Interviewer: The target is an ATP-cone domain-containing protein, with this sequence: MPKTVIKKDGRKEPFIKEKIVVSAVKSGASVEVARDIAEKIEEHPKDEIKTLWIRKQVSDELKLHNPDWLKRWYSYDKNVKRLHKYGY

The starting binder is a nanobody: QVQLVETGGGSVQAGDSLTLSCAASERISDDYNMGWYRQVPGKEREPVAALWWVTGRANYADSVEGRFTISRDNAKNTMYLRMSSLKPEDTAVYYCAAKDLGSDDPDYRYWGQGTQVTVSS

Here is the predicted structure of the unmutated complex.
Amino acid sequence: MPKTVIKKDGRKEPFIKEKIVVSAVKSGASVEVARDIAEKIEEHPKDEIKTLWIRKQVSDELKLHNPDWLKRWYSYDKNVKRLHKYGY
Amino acid sequence: QVQLVETGGGSVQAGDSLTLSCAASERISDDYNMGWYRQVPGKEREPVAALWWVTGRANYADSVEGRFTISRDNAKNTMYLRMSSLKPEDTAVYYCAAKDLGSDDPDYRYWGQGTQVTVSS
């Protein structure tokens, strides 16, 4: 199970699955789908995972369910990350 | 580089079942996701199902959920797509694909040649 997230610049922070849930819901996913995505990522056997890995898995899951959710994900990620971070 | 080969395509009637196979040329590591895509001529390739190789967890497009099942056999380096209750709109070329999650920009970079599935009314 992941314990640590490795950021793009190499910094390490705790893995918090609720960051995934919030990001997916803001992209348009139902809470149920968002929690399912977060649980799948939480079940990954490695202790350390990269932020970029998480972001790609979430985007792929959103696209599989509804391509419009993916469009909102990219818009949210671009705009919110520029101002401050809410997720990974 | 991993190479992927799809087999199992063919022509069937609506309501029938068909199983596709995707054989990988080398062992798939825990840092991979695998998936099935399909393409109708003149349209973009669309995702059908994805398999998280390390956990064995599967996800499906809404249009196929409940009808299609993705699975794996680690010993054979093979992924499967069992398609049941097939409909004419499932007619497409089906591709298997692999994504190396360890890359800086992980995307589906390895693709098979495709296998035709045709579903008649």

Where do they meet?

Designer: On a mostly helical face of the target. In the binder's CDR2 loop, Trp52 lies against target Lys40, Ile41, Trp53 and Gln57. CDR1 reaches target Lys46 and Gln57, while CDR3 forms salt bridges with target Lys56 and Asp60. Numbering is sequential along each chain, not by an antibody scheme. All structures and effects on binding here are computed, not measured.

Interviewer: Each step mutates the best design so far, the reference. What does N33T do in CDR1?

Designer: It is predicted to be tolerated, with no clear gain, so the reference stays. Binder Asn33 hydrogen-bonds to target Gln57, which threonine only grazes. Binder Lys99 gains a bond to that glutamine, perhaps compensating.

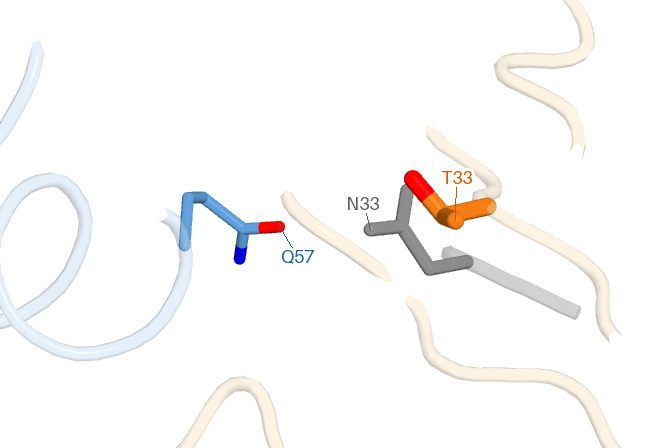
N33T beside target Gln57, with the old side chain gray, the new one orange and target residues blue. In every panel, a dashed line is a polar contact in that particular model; the text goes by what most predictions agree on, which may be fewer bonds.

Interviewer: What about W52R with N59W in CDR2?

Designer: The pair is inferior by the score. It replaces the broadly packed binder Trp52 and Asn59, which hydrogen-bonds to target Lys40. The variant cannot be placed reliably, so its contacts are unknown.

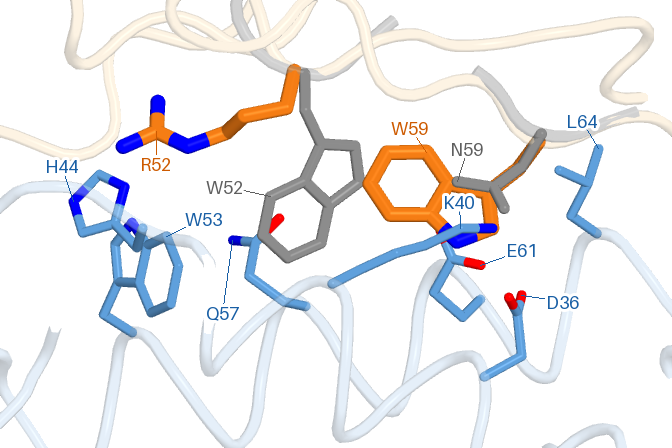
W52R and N59W, overlaid on the earlier pose, near target Lys40, Trp53, Gln57 and Glu61.

Interviewer: And V54I with P106I?

Designer: The modelled interaction gets stronger, and both enter the reference. Binder Ile54 keeps valine's contacts with target His44 and Pro45 and also reaches Trp53. In CDR3, Ile106 brushes target Lys56, as proline does, plus Ser59, while binder Tyr108 gains a hydrogen bond to target Asp60. Extra nonpolar packing may help, but neither mutation can be credited alone.

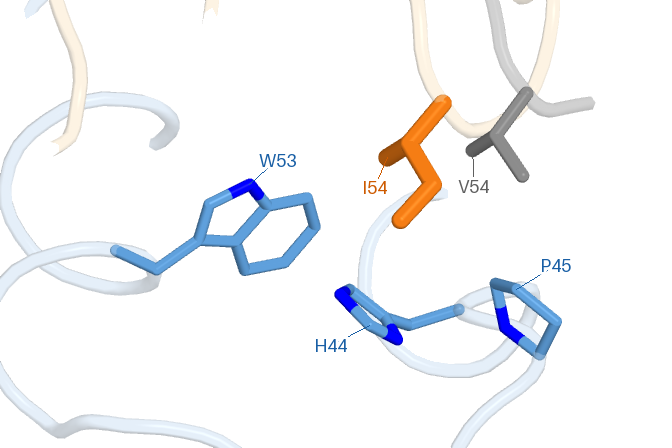
V54I with target His44, Pro45 and Trp53.

Interviewer: How does N59R fare?

Designer: It is predicted to be damaging. Binder Asn59 hydrogen-bonds to target Lys40 and Glu61, whereas arginine leaves no dependable arrangement. A long, positive side chain may fit poorly beside that lysine.

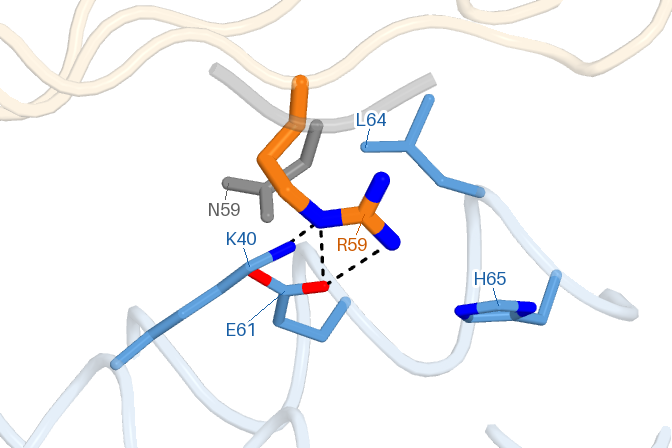
N59R with target Lys40, Glu61, Leu64 and His65.

Interviewer: What happens with N33T on the present reference?

Designer: Here it is predicted to be advantageous, and it is kept. Asparagine bonds to target Gln57 and Asp60; threonine retains the Gln57 bond, and binder Ile106 settles against target Ser59. The same mutation can evidently fare differently once other positions change.

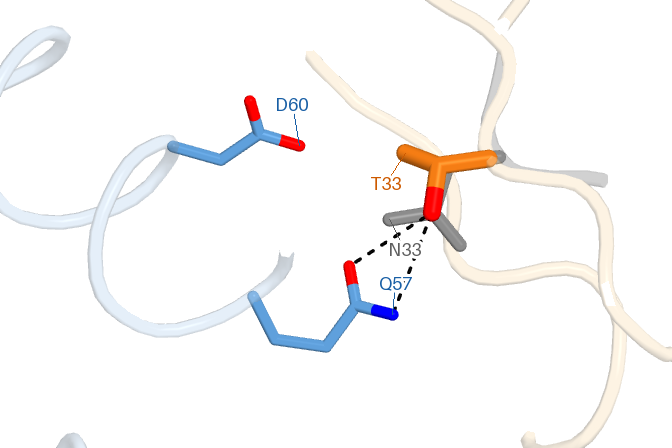
N33T with target Gln57 and Asp60.

Interviewer: And two prolines in CDR3, L101P and D104P?

Designer: They are predicted to destabilize the complex. Binder Leu101's packing against target Leu52, Trp53 and Lys56 gives way to a backbone hydrogen bond to Lys56. Binder Asp104's salt bridge with target Lys8 also goes, since proline has no charge.

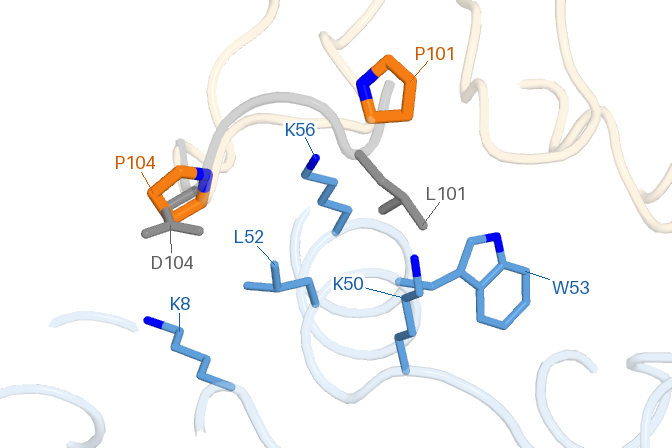
L101P and D104P with target Lys8, Leu52, Trp53 and Lys56.

Interviewer: What does K99S do in that loop?

Designer: The modelled interaction gets weaker. Binder Lys99 lies along target Lys56, bonds to its backbone and pairs with target Asp60. Serine only skims Lys56, probably lacking both the reach and the charge to substitute.

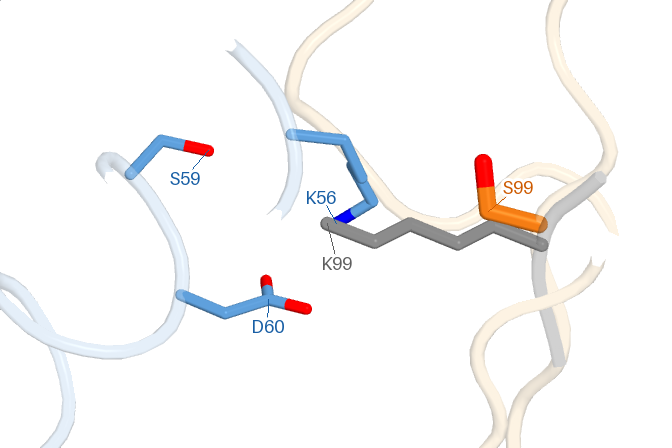
K99S with target Lys56, Ser59 and Asp60.

Interviewer: How about I106L with Y108A?

Designer: That step is far inferior by the score. In the reference, binder Ile106 rests on target Ser59 and Tyr74, and binder Tyr108 both touches and hydrogen-bonds to target Asp60. Alanine removes the ring and hydroxyl, and leucine changes the branching, but the variant has no trustworthy placement and their effects cannot be separated.

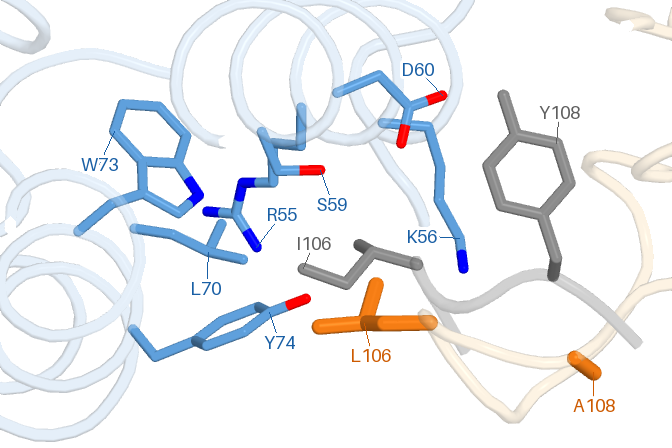
I106L and Y108A with target Ser59, Asp60 and Tyr74.

Interviewer: Back in CDR2, what about R57V?

Designer: It is predicted to be damaging. Binder Arg57 leans on target Lys40 and forms a salt bridge with Glu43. The short, neutral valine makes no lasting contact with the target.

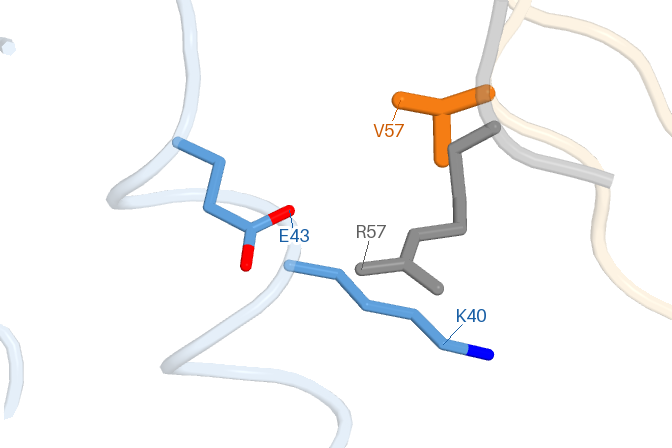
R57V with target Lys40 and Glu43.

Interviewer: And R57E?

Designer: The modelled interaction gets much weaker, and no convincing pose emerges. Glutamate would put a negative charge by target Glu43, so repulsion may explain why it costs more than valine.

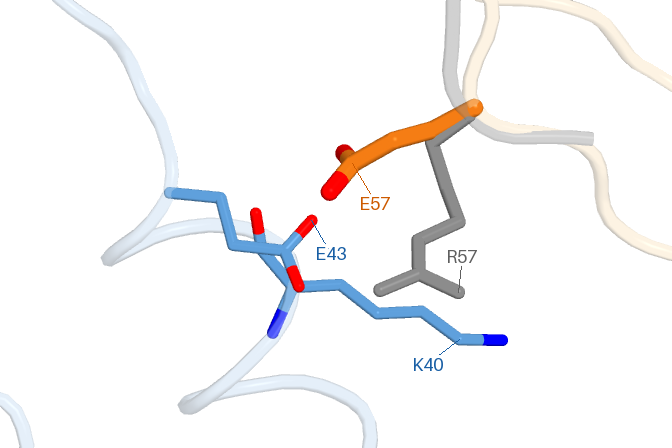
R57E, overlaid on the earlier pose, with target Lys40 and Glu43.

Interviewer: What comes of D31T with S103G?

Designer: They are predicted to be very damaging, leaving the binder's position uncertain. In the reference, binder Asp31 only grazes target Trp53, and binder Ser103 bonds to target Lys56 through its backbone, which glycine also has. These contacts don't explain so large a loss.

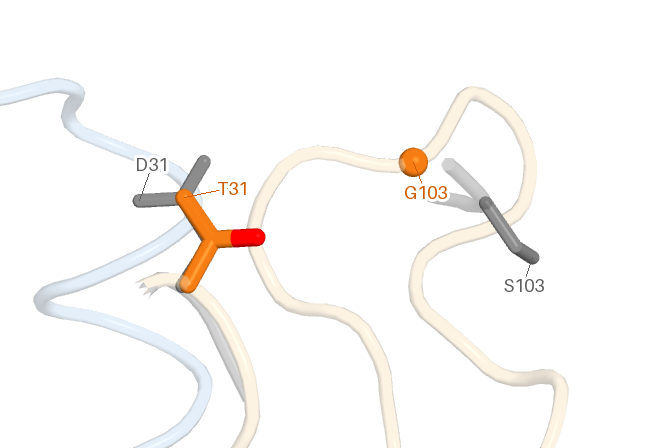
D31T and S103G, overlaid on the earlier pose, with no target residue near enough to draw.

Interviewer: And D107H in CDR3?

Designer: It is inferior by the score. Binder Asp107 scarcely meets target Tyr74, and histidine holds no steady contact. The cost may be indirect: binder Asp100 and Asp105 lose backbone bonds to target Lys56, and binder Asp104 loses target Lys8, although new contacts form, including one with target Arg55.

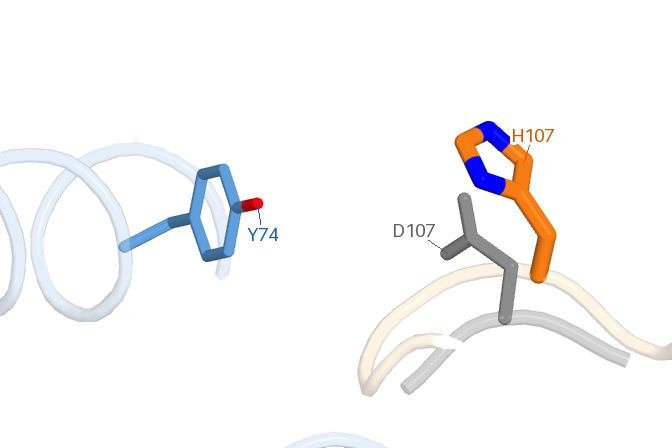
D107H with target Tyr74.

Interviewer: What if T33H accompanies R57E?

Designer: The pair is predicted to destabilize the complex greatly. It alters the partners of target Gln57 and Glu43, and no reliable pose results. R57E alone already brings a large loss, so this says little about histidine.

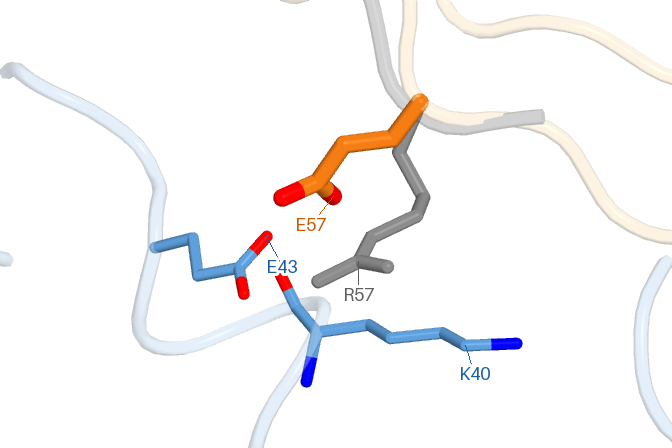
R57E, overlaid on the earlier pose, near target Lys40 and Glu43.

Interviewer: And T33Q by itself?

Designer: It is far inferior by the score. Threonine's hydrogen bond to target Gln57 fades to a slight touch, and the binder shifts. Its Trp52 leaves target Gln57 and Glu61 for His44, which binder Ile54 loses. Glutamine may be too long here.

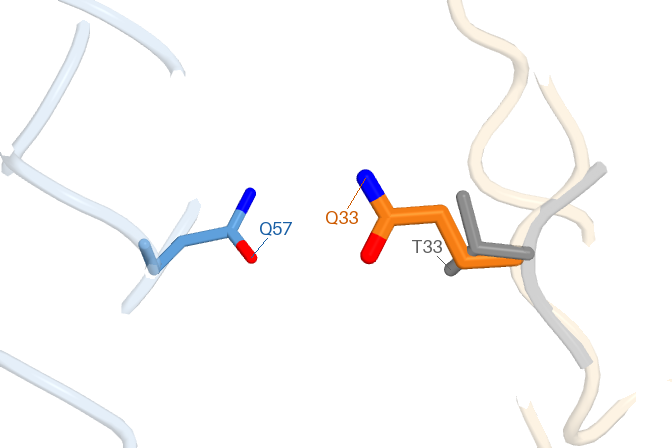
T33Q with target Gln57, the old binder overlaid on the new pose.

Interviewer: How does T33G with L101R do?

Designer: The modelled interaction gets far weaker, with no credible placement. Glycine lacks the hydroxyl for target Gln57, and arginine brings positive charge where leucine nestles against target Leu52, Trp53 and Lys56. Either could be responsible.

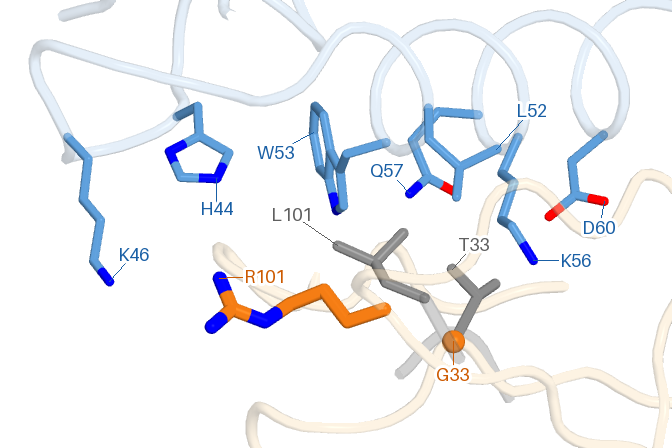
T33G and L101R, overlaid on the earlier pose, with target Leu52, Trp53, Lys56 and Gln57.

Interviewer: What about N59S?

Designer: It is superior by the score and becomes the reference. Serine keeps asparagine's hydrogen bonds to target Lys40 and Glu61, and the backbone of binder Ala58 gains one to Lys40. Given the arginine result, a small polar residue seems to suit this spot.

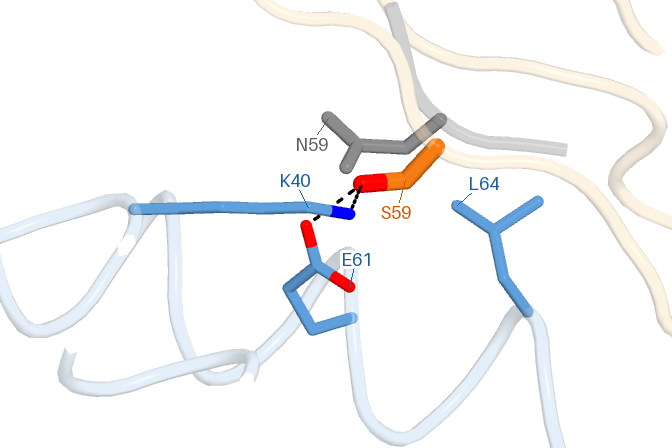
N59S with target Lys40, Glu61 and Leu64.

Interviewer: And W52Q?

Designer: It is predicted to stabilize the complex and is carried forward. Glutamine gives up most of tryptophan's packing but stays against target Trp53 and hydrogen-bonds to the backbone of target Lys40. Binder Ala50 now meets target Asp60, and binder Ile106 reaches target Leu70. Less bulk may let the surfaces fit more closely.

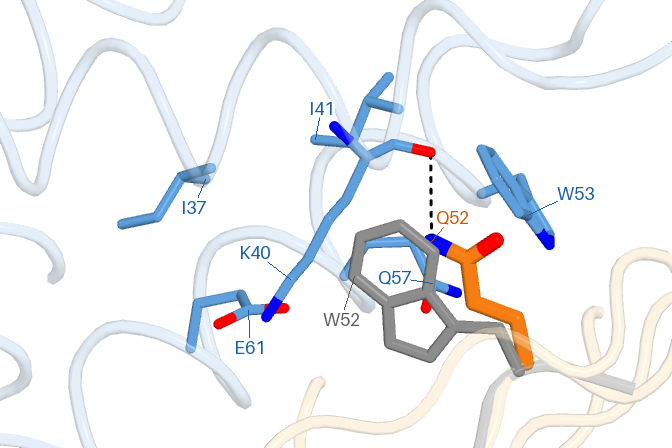
W52Q with target Lys40, Ile41, Trp53, Gln57 and Glu61.

Interviewer: What do R57G and S103Y do together?

Designer: They are predicted to be severely damaging, and the pose is unresolved. Glycine cannot keep the salt bridge to target Glu43, consistent with the other losses at binder position 57. Tyrosine's share, where serine's backbone bonds to target Lys56, is unknown.

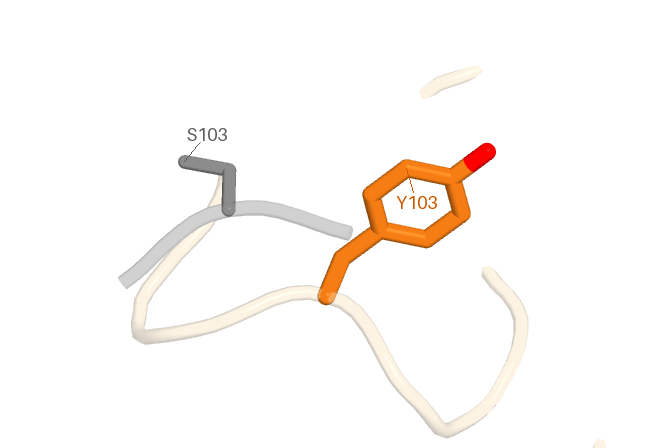
S103Y, with no target residue near enough to draw.

Interviewer: And A50N with I54Q in CDR2?

Designer: The modelled interaction gets weaker. Binder Asn50 keeps alanine's contact with target Asp60 and adds a bond to its backbone. Binder Gln54 stays on target Pro45 but trades packing against His44 for a hydrogen bond. Meanwhile, CDR3 gains target Arg55 but loses contacts with Lys8, Lys56 and Ser59. New hydrogen bonds may not repay the cost of taking polar groups out of water.

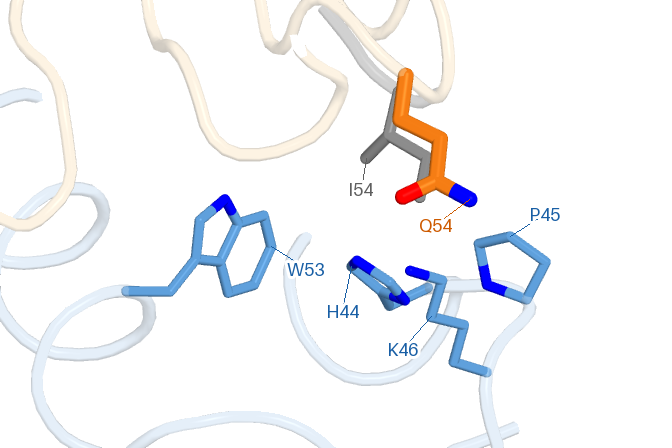
I54Q with target His44, Pro45, Lys46 and Trp53.

Interviewer: Which design is best overall?

Designer: The one carrying N33T, W52Q, V54I, N59S and P106I. It is far superior to the start by the score, and its interface is confidently predicted. Its sequence is: QVQLVETGGGSVQAGDSLTLSCAASERISDDYTMGWYRQVPGKEREPVAALQWITGRASYADSVEGRFTISRDNAKNTMYLRMSSLKPEDTAVYYCAAKDLGSDDIDYRYWGQGTQVTVSS

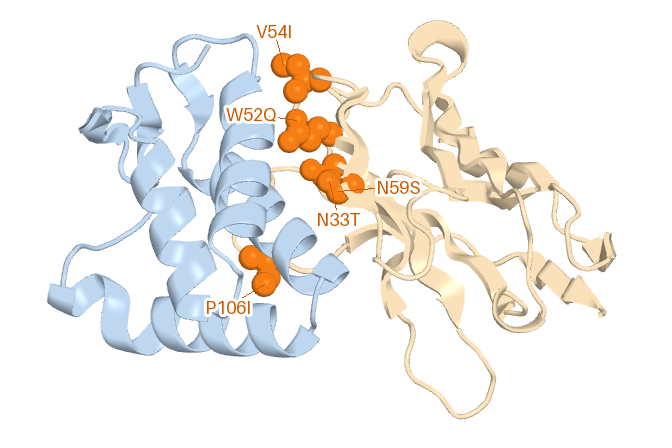
The final complex, target pale blue and binder pale orange, with side chains that differ from the start as orange spheres.

Interviewer: So what does this target want from a binder?

Designer: In CDR2, the predictions favor arginine at 57 facing target Glu43, a nonpolar residue at 54 against target His44 and Pro45, glutamine at 52 reaching the backbone of target Lys40, and a small polar residue at 59 bonding to target Lys40 and Glu61. In CDR1, they favor a compact partner for target Gln57 at position 33.

In CDR3, they favor binder Lys99 for target Asp60 and a loop whose backbone bonds to target Lys56. Binder Leu101, Ile106 and Tyr108 supply packing, and Asp104 pairs with target Lys8, though these are only ever mutated in pairs.

The predictions disfavor an acidic or short neutral residue at binder position 57, long side chains at 33 or 59, and mutations that disturb CDR3's backbone bonds, even at a position that hardly meets the target.